# Tuning a nanobody against a tail terminator

A glutamate at the end of a helix on the tail terminator, the target here, meets both the first and third binding loops of a nanobody. It belongs to a strongly acidic patch with a few nonpolar residues alongside. Every structure and outcome below comes from computation, and nothing has been measured.

Target sequence: MSARHFIYGSMVEDSELLELVGELNPRIFAKKTMTSSKEIHPFIVYKLGNETLEVANEEWEASRQFFQIWVHDYHDSDTGDYETIDKVIERLRKIFYLKNSKEEGVWITNWVETSQDLNDDTLNTLFKYVRFQLIRRAQ

Starting nanobody: DVQLQASGGGSVQAGGSLRLSCVASQNNIFTLNAGWYRQVPGSQRERVALIYNDRIKYAGSVEGRFTISRDNAKNSIYLQMNNLKPEDSAVYYCRAIRGRIYWGQGTQVTVSS

Backbone model:
Amino acid sequence: MSARHFIYGSMVEDSELLELVGELNPRIFAKKTMTSSKEIHPFIVYKLGNETLEVANEEWEASRQFFQIWVHDYHDSDTGDYETIDKVIERLRKIFYLKNSKEEGVWITNWVETSQDLNDDTLNTLFKYVRFQLIRRAQ
Amino acid sequence: DVQLQASGGGSVQAGGSLRLSCVASQNNIFTLNAGWYRQVPGSQRERVALIYNDRIKYAGSVEGRFTISRDNAKNSIYLQMNNLKPEDSAVYYCRAIRGRIYWGQGTQVTVSS
């Protein structure tokens, strides 16, 4: 089981997150999306960073990998509001609070940072990102 | 590779009862996030009942009349539907989320006046 599957699975399993980003068709994407719809509700983009060796011995190896989650909301620039974005980020921090999975070999996840308020003039969205790390058995 | 098989639908008069079943082809599919949804043609699918982290939620329109249950030993979830109303007529779908989203094929429930 890959780290990508673990990250996505952890998000979609959480019913409270789904109430924020779509209960039937969660707006959680593994790469930049070019949606033509200007719907007013948040979407999530996530991306994995480099996987690097954390520790190794004769029996096993563990790797470290950062992952970053962007939370976007389409919003009229005249009335910008980060409240919904903050709710999504608060939920993400709970989902990945010291999370482990014996099944996927994930030992732990840790929060690393949450961004300031940002905006994307190309997508015409408000956004923030949150960054986590995960440590898992590589072999 | 995981398949969900829903069954138990049918026709019933208003006030009647039905029990839906959904069986998973693998173990541990319903242990985290499992639920029943329904869809009337031309409308968006809606949540009816959900088990999440051993907590249960119901749609307001069915609370007190429907009961979701889970039997992990049989890899199954159930929906007991009592005091059925014509507005309960729909295709009912089971869903499980375990690492990814799995849907059953649906079972038709028709409630006549």

Residues are numbered sequentially along each chain, not by an antibody scheme. That glutamate is the target's Glu13, which at the start touches the binder's Leu32 and Asn33 in CDR1 and Ile97 and Gly99 in CDR3. Binder arginines form salt bridges with the target's Glu16, Glu19, Glu23 and Glu103. Each mutant alters the binder and is compared with the incumbent, the best design so far.

1. What does aspartate in place of Tyr52 do? The mutant ranks higher and becomes the incumbent. In CDR2, the tyrosine lies against the target's Asp14 and Ser15 and hydrogen-bonds to Asp14, whereas aspartate bonds to Ser15. A short hydrogen-bond acceptor may suit that serine. The contacts explain the gain only partly, since the binder's Asn33 and Arg55 lose their bonds to the target's Glu13 and Glu16.

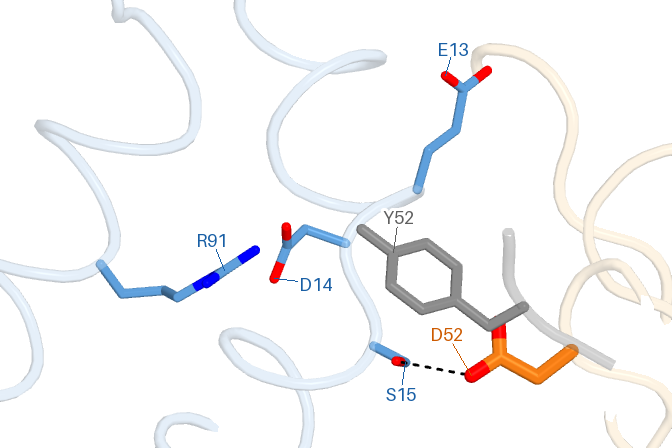
Aspartate (orange) replaces Tyr52 (gray) beside the target's Glu13, Asp14, Ser15 and Arg91 (blue). Each close-up shows one of several predicted models, with close polar atoms joined by dashes; the description keeps to bonds found in a majority of the models.

2. How does glutamate in place of Leu32 fare? It ranks far lower and is dropped. The CDR1 leucine rests against the target's Glu13, but the mutant has no reliable predicted placement, so its contacts are unknown. Repulsion between the new carboxylate and Glu13 is a plausible cause.

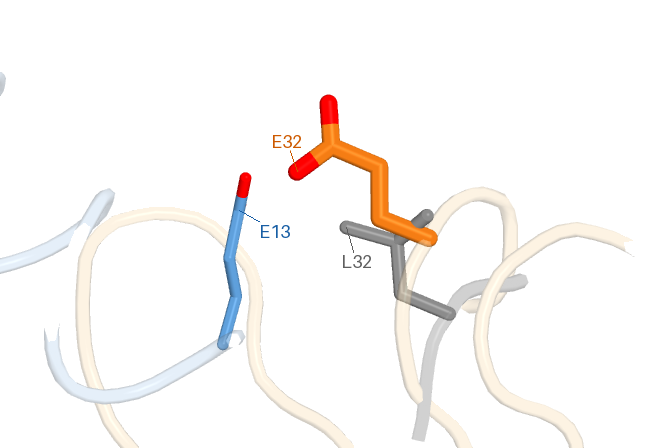
Glutamate replaces Leu32, shown with the target's Glu13.

3. What about glycine in place of Leu32? This mutant ranks lower, so leucine stays. With no side chain, the position loses steady contact with the target's Glu13. The binder's Asn33 and Asp52 gain bonds to the target's backbone, but these apparently cannot offset the lost packing, or perhaps the flexibility that glycine adds to the loop.

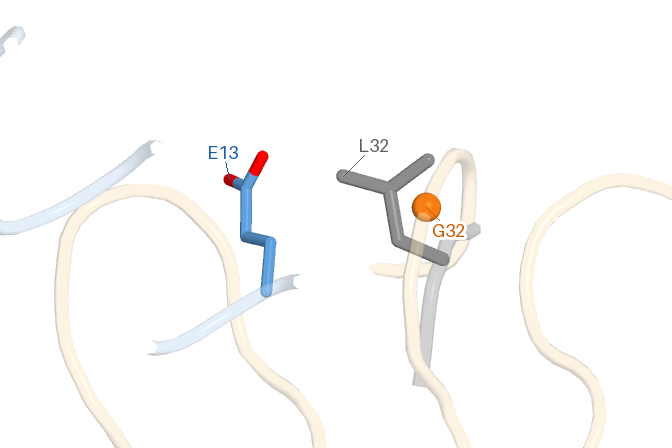
Glycine replaces Leu32 near the target's Glu13.

4. Does serine in place of Asp52 change the ranking? Yes, it ranks lower, and aspartate is kept. Both side chains hydrogen-bond to the target's Ser15, so the contacts alone do not separate them. A charged carboxylate may simply accept that bond better than a neutral hydroxyl does.

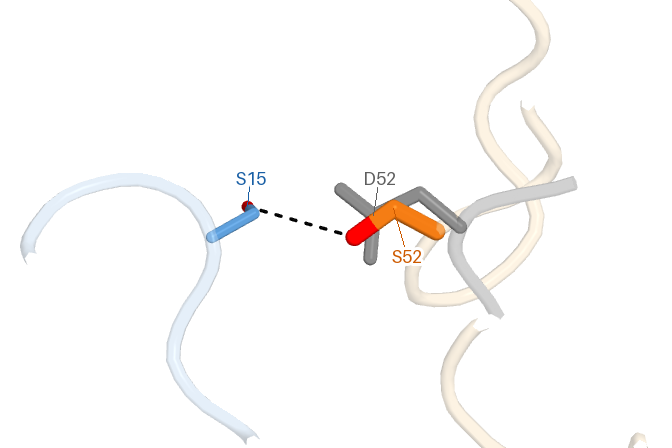
Serine replaces Asp52 next to the target's Ser15.

5. What happens with histidine in place of Asp52, tyrosine in place of Ile97 and isoleucine in place of Arg100? Together they rank far lower, and none is kept. In the incumbent, Asp52 bonds to the target's Ser15, Ile97 sits against its Val12 and Glu13, and Arg100 in CDR3 only grazes its Tyr8 and Val12. The mutant cannot be placed with confidence. A bulky ring at 97 might crowd the target's helix, but no single mutation can be blamed.

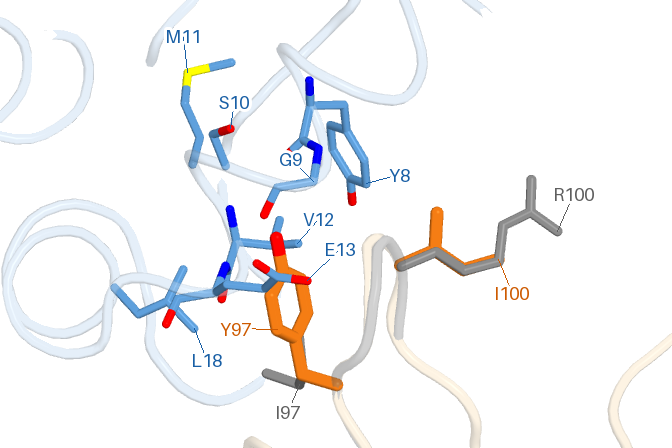
Tyrosine for Ile97 and isoleucine for Arg100 are laid onto the earlier design's pose, near the target's Tyr8, Val12 and Glu13.

6. Where does lysine in place of Leu32 land? It ranks higher and is carried forward. Like leucine, lysine lies against the target's Glu13. Meanwhile, the binder's Asn33 touches Glu13 and regains its backbone bond there, and Asp52 gains a bond to the backbone of the target's Ser15. No salt bridge appears at 32, but the series suggests that a side chain long enough to pack helps, and that positive charge suits the acidic surroundings.

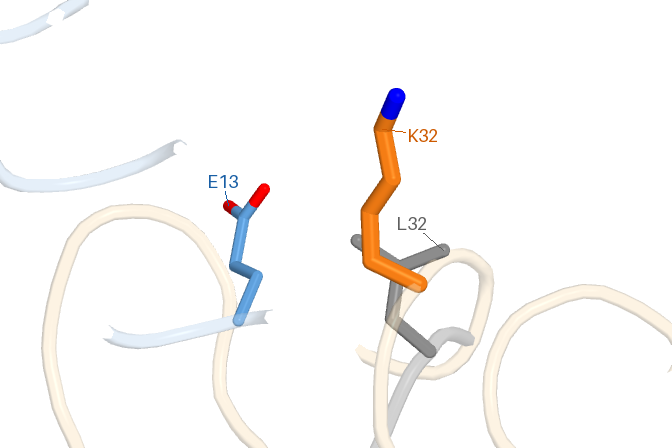
Lysine replaces Leu32 beside the target's Glu13.

7. What comes of leucine in place of Ile101? The rank is about the same, and the incumbent stands. This CDR3 isoleucine touches the target's Val12 and Pro26, while leucine keeps only Pro26. The Val12 contact therefore seems dispensable when a similar nonpolar side chain fills the position.

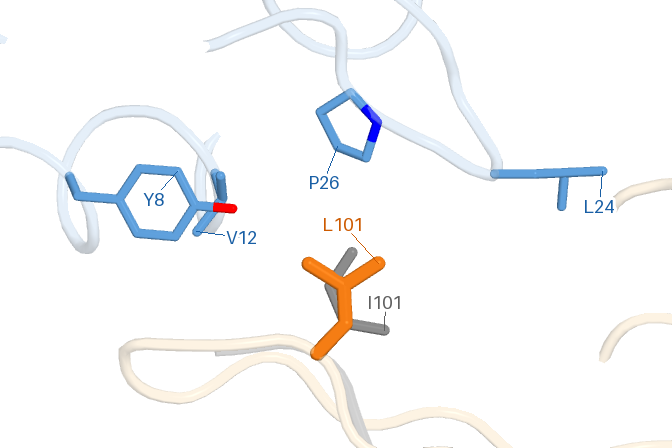
Leucine replaces Ile101 among the target's Tyr8, Val12, Leu24 and Pro26.

8. And tyrosine in place of Ile101? It ranks lower and is set aside. Tyrosine stays against the target's Pro26, trades Val12 for Leu24, and hydrogen-bonds to the backbone of Glu23. These contacts do not explain the decline, though fitting a large ring and burying its hydroxyl may cost more than the bond returns.

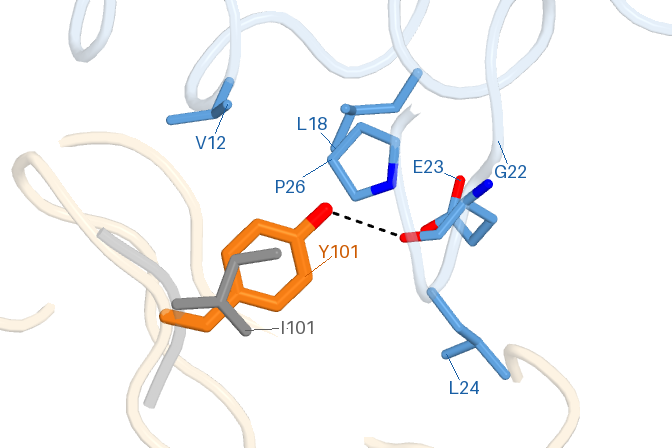
Tyrosine replaces Ile101 near the target's Val12, Glu23, Leu24 and Pro26.

9. How does the design respond to aspartate in place of Asn33? It ranks far lower, so asparagine remains. Asparagine touches the target's Glu13 and bonds to its backbone, whereas aspartate makes no lasting contact. The binder's Asp52 also loses part of its hold on the target's Ser15, and Arg55 loses its salt bridge, although Lys32 gains one to Glu13. Aspartate has nearly the same shape as asparagine, so the likely trouble is chemical: its side chain cannot donate a hydrogen bond, and it brings negative charge to an acidic surface.

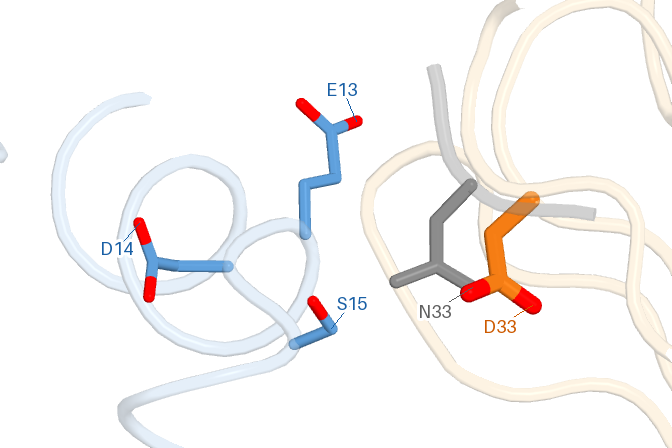
Aspartate replaces Asn33 by the target's Glu13, Asp14 and Ser15.

10. Does lysine in place of Arg55 make a difference? Hardly, as the mutant ranks about level and is not adopted. Either CDR2 side chain forms a salt bridge with the target's Glu16. Lysine avoids arginine's close approach to the target's positively charged Arg91, with no evident benefit.

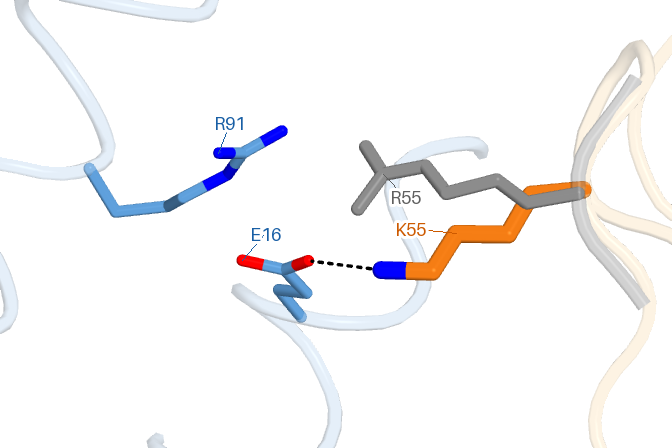
Lysine replaces Arg55, shown with the target's Glu16 and Arg91.

11. What follows from arginine in place of Lys57? The mutant ranks lower, and lysine stays. At this CDR2 position, both residues hydrogen-bond to the target's Ser15 and pair with its Glu19. Elsewhere, the binder's Lys32 and Asn33 stop packing against the target's Glu13, though Lys32 gains a salt bridge to it, and Asp52 loses its bond to the Ser15 backbone. The broader arginine tip may nudge the rest of the interface out of position.

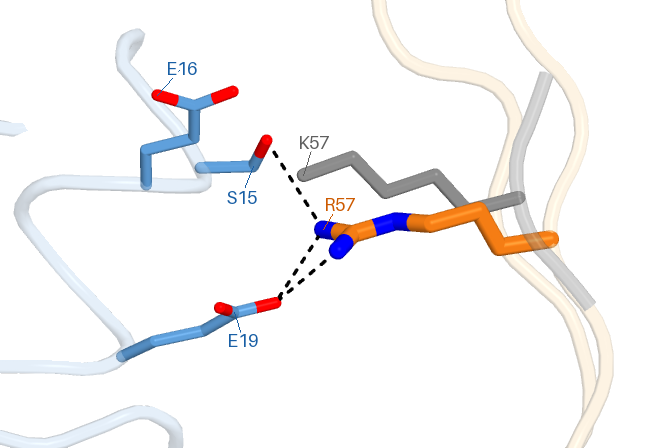
Arginine replaces Lys57 beside the target's Ser15, Glu16 and Glu19.

12. How do glycine in place of Lys32, arginine in place of Asp52 and lysine in place of Arg95 fare together? They rank far lower and are all discarded. The original residues contact the target's Glu13, Ser15 and Glu23 respectively, with Arg95 of CDR3 engaging both the carboxylate and the backbone of Glu23. No dependable arrangement emerges for the mutant. Glycine at 32 has already ranked lower alone, but its share of this loss is unknown.

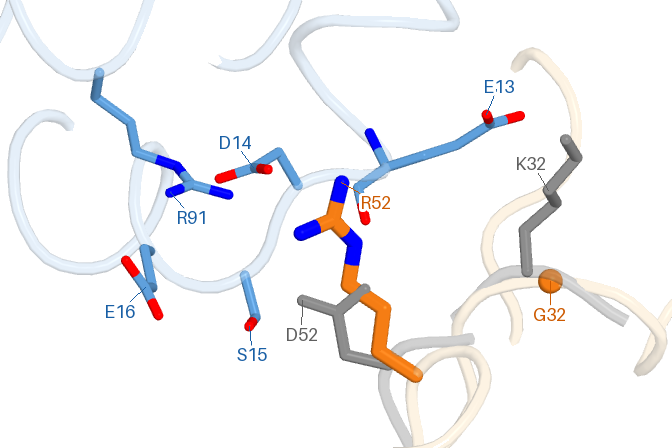
Arginine for Asp52 and glycine for Lys32 are laid onto the earlier design's pose, near the target's Glu13, Asp14, Ser15 and Arg91.

13. What happens with threonine in place of Asn33, alanine in place of Ile97 and leucine in place of Ile101? The combination ranks higher, and all three mutations enter the incumbent. Threonine keeps the bond to the backbone of the target's Glu13, though it no longer packs there. Alanine still touches Glu13 and leucine still touches Pro26, but both give up the target's Val12. Reduced contact does not readily explain a gain, although smaller side chains might let the loops settle better. Leucine alone is neutral, which hints at the other mutations or their combination without isolating a cause.

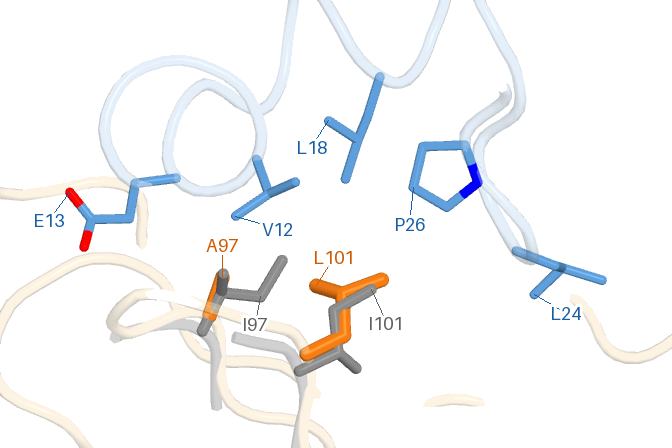
Leucine replaces Ile101 and alanine replaces Ile97 near the target's Val12, Glu13 and Pro26.

14. In this new setting, what does lysine in place of Arg55 do? Again the ranking barely moves, and arginine is retained. The salt bridge to the target's Glu16 persists while the close approach to its Arg91 disappears, so the two basic residues look interchangeable here.

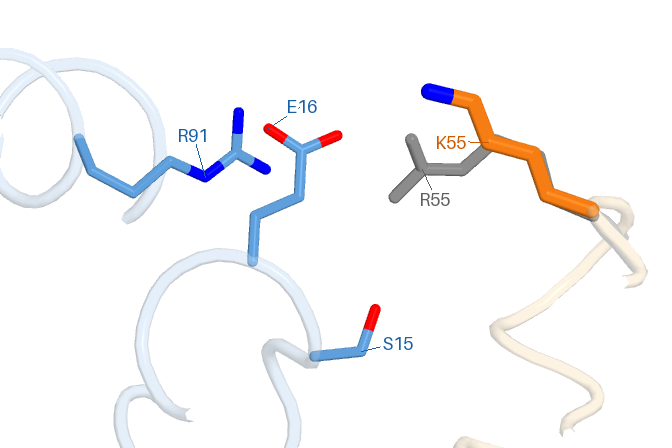
Lysine replaces Arg55 near the target's Ser15, Glu16 and Arg91.

15. What about tyrosine in place of Asp52, restoring the starting residue? It ranks lower, and aspartate holds its place. Aspartate nestles against the target's Ser15 and bonds to both its side chain and its backbone. Tyrosine touches Asp14 and Ser15 but bonds to the target's Asp14 and Arg91 instead. Aspartate now outranks tyrosine in two backgrounds, suggesting that its particular fit to Ser15 matters.

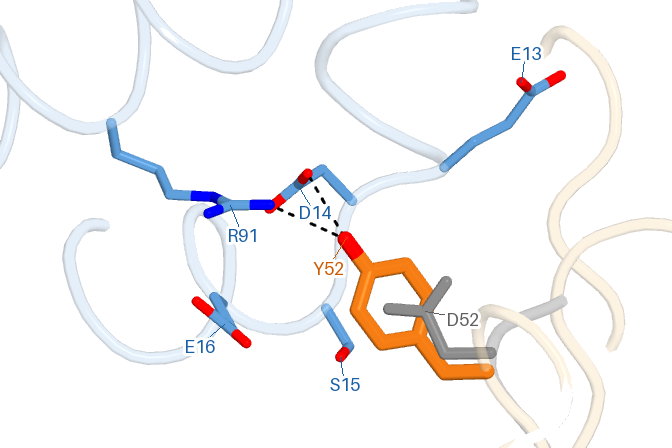
Tyrosine replaces Asp52 beside the target's Asp14, Ser15 and Arg91.

16. Where do leucine in place of Lys32, isoleucine in place of Arg95 and leucine in place of Gly99 leave the design? It ranks far lower, and the incumbent is unchanged. Beforehand, Lys32 and the backbone of Gly99 meet the target's Glu13, and Arg95 holds its Glu23. Afterward, the binder's position is too uncertain to read contacts from. Losing two positive charges could hurt, as could adding a side chain where glycine lets the backbone come close, but these effects cannot be separated.

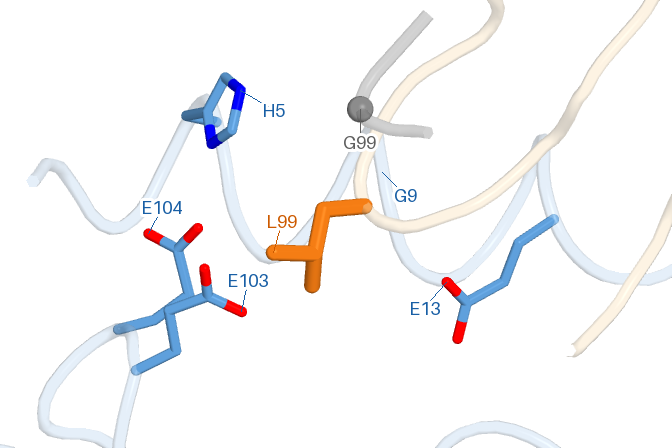
Leucine replaces Gly99, shown with the target's His5, Gly9, Glu13 and Glu103.

17. How does leucine in place of Arg55 compare? It ranks about even with the incumbent, which stays. Leucine merely brushes the target's Glu16, so the salt bridge is gone, along with the like-charge encounter with the target's Arg91. Either the bridge contributes little, or its loss is balanced by the relief from repulsion.

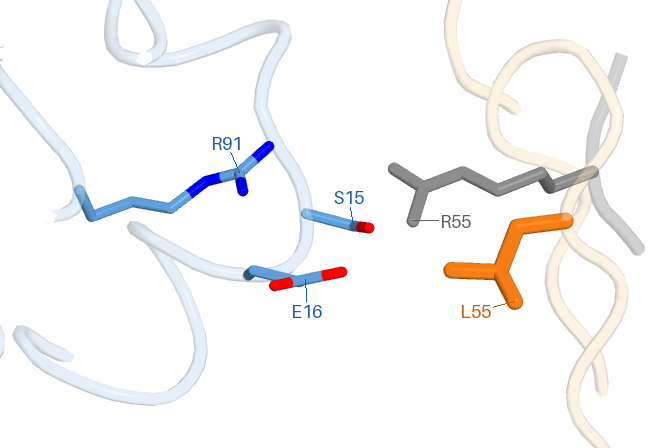
Leucine replaces Arg55 by the target's Ser15, Glu16 and Arg91.

The best design overall is mutant 13, which differs from the start by Lys32, Thr33, Asp52, Ala97 and Leu101. It ranks far higher than the starting nanobody, and its interface is predicted with confidence.

Final nanobody: DVQLQASGGGSVQAGGSLRLSCVASQNNIFTKTAGWYRQVPGSQRERVALIDNDRIKYAGSVEGRFTISRDNAKNSIYLQMNNLKPEDSAVYYCRAARGRLYWGQGTQVTVSS

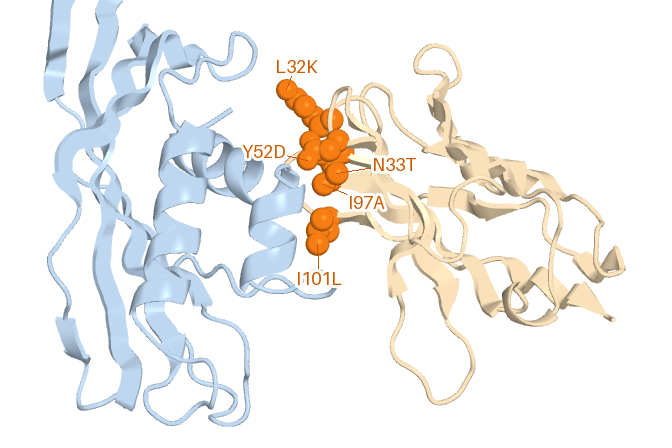
The final complex shows the target in pale blue and the binder in pale orange, with side chains that differ from the start as orange spheres.

What, then, does this target want from a binder? Around the target's Glu13, the predictions favor a long, positive side chain at binder position 32 and a neutral hydrogen-bond donor at 33. At 52 they favor aspartate, bonded to the target's Ser15, even though the site as a whole is acidic. Leucine or isoleucine suits 101, against the target's Pro26. Alanine at 97 is supported only as part of a combination. Lysine is preferred to arginine at 57, while 55 accepts arginine, lysine or leucine.

The rest of the modelled interface pairs the binder's Arg47 with the target's Glu19 and Glu23, Arg95 with Glu23, and Arg98 with Glu13 and Glu103. The binder's Gly99 bonds through its backbone to Glu13, and framework residues Tyr37, Arg45 and Trp103 cover the target's Leu24. None of these is mutated alone, so keeping them is a cautious default.

The predictions weigh most clearly against acidic side chains at binder positions 32 and 33. They also disfavor glycine at 32, serine or tyrosine at 52, and tyrosine at 101, and they counsel care with combinations that replace Arg95 or Gly99 or put a large ring at 97.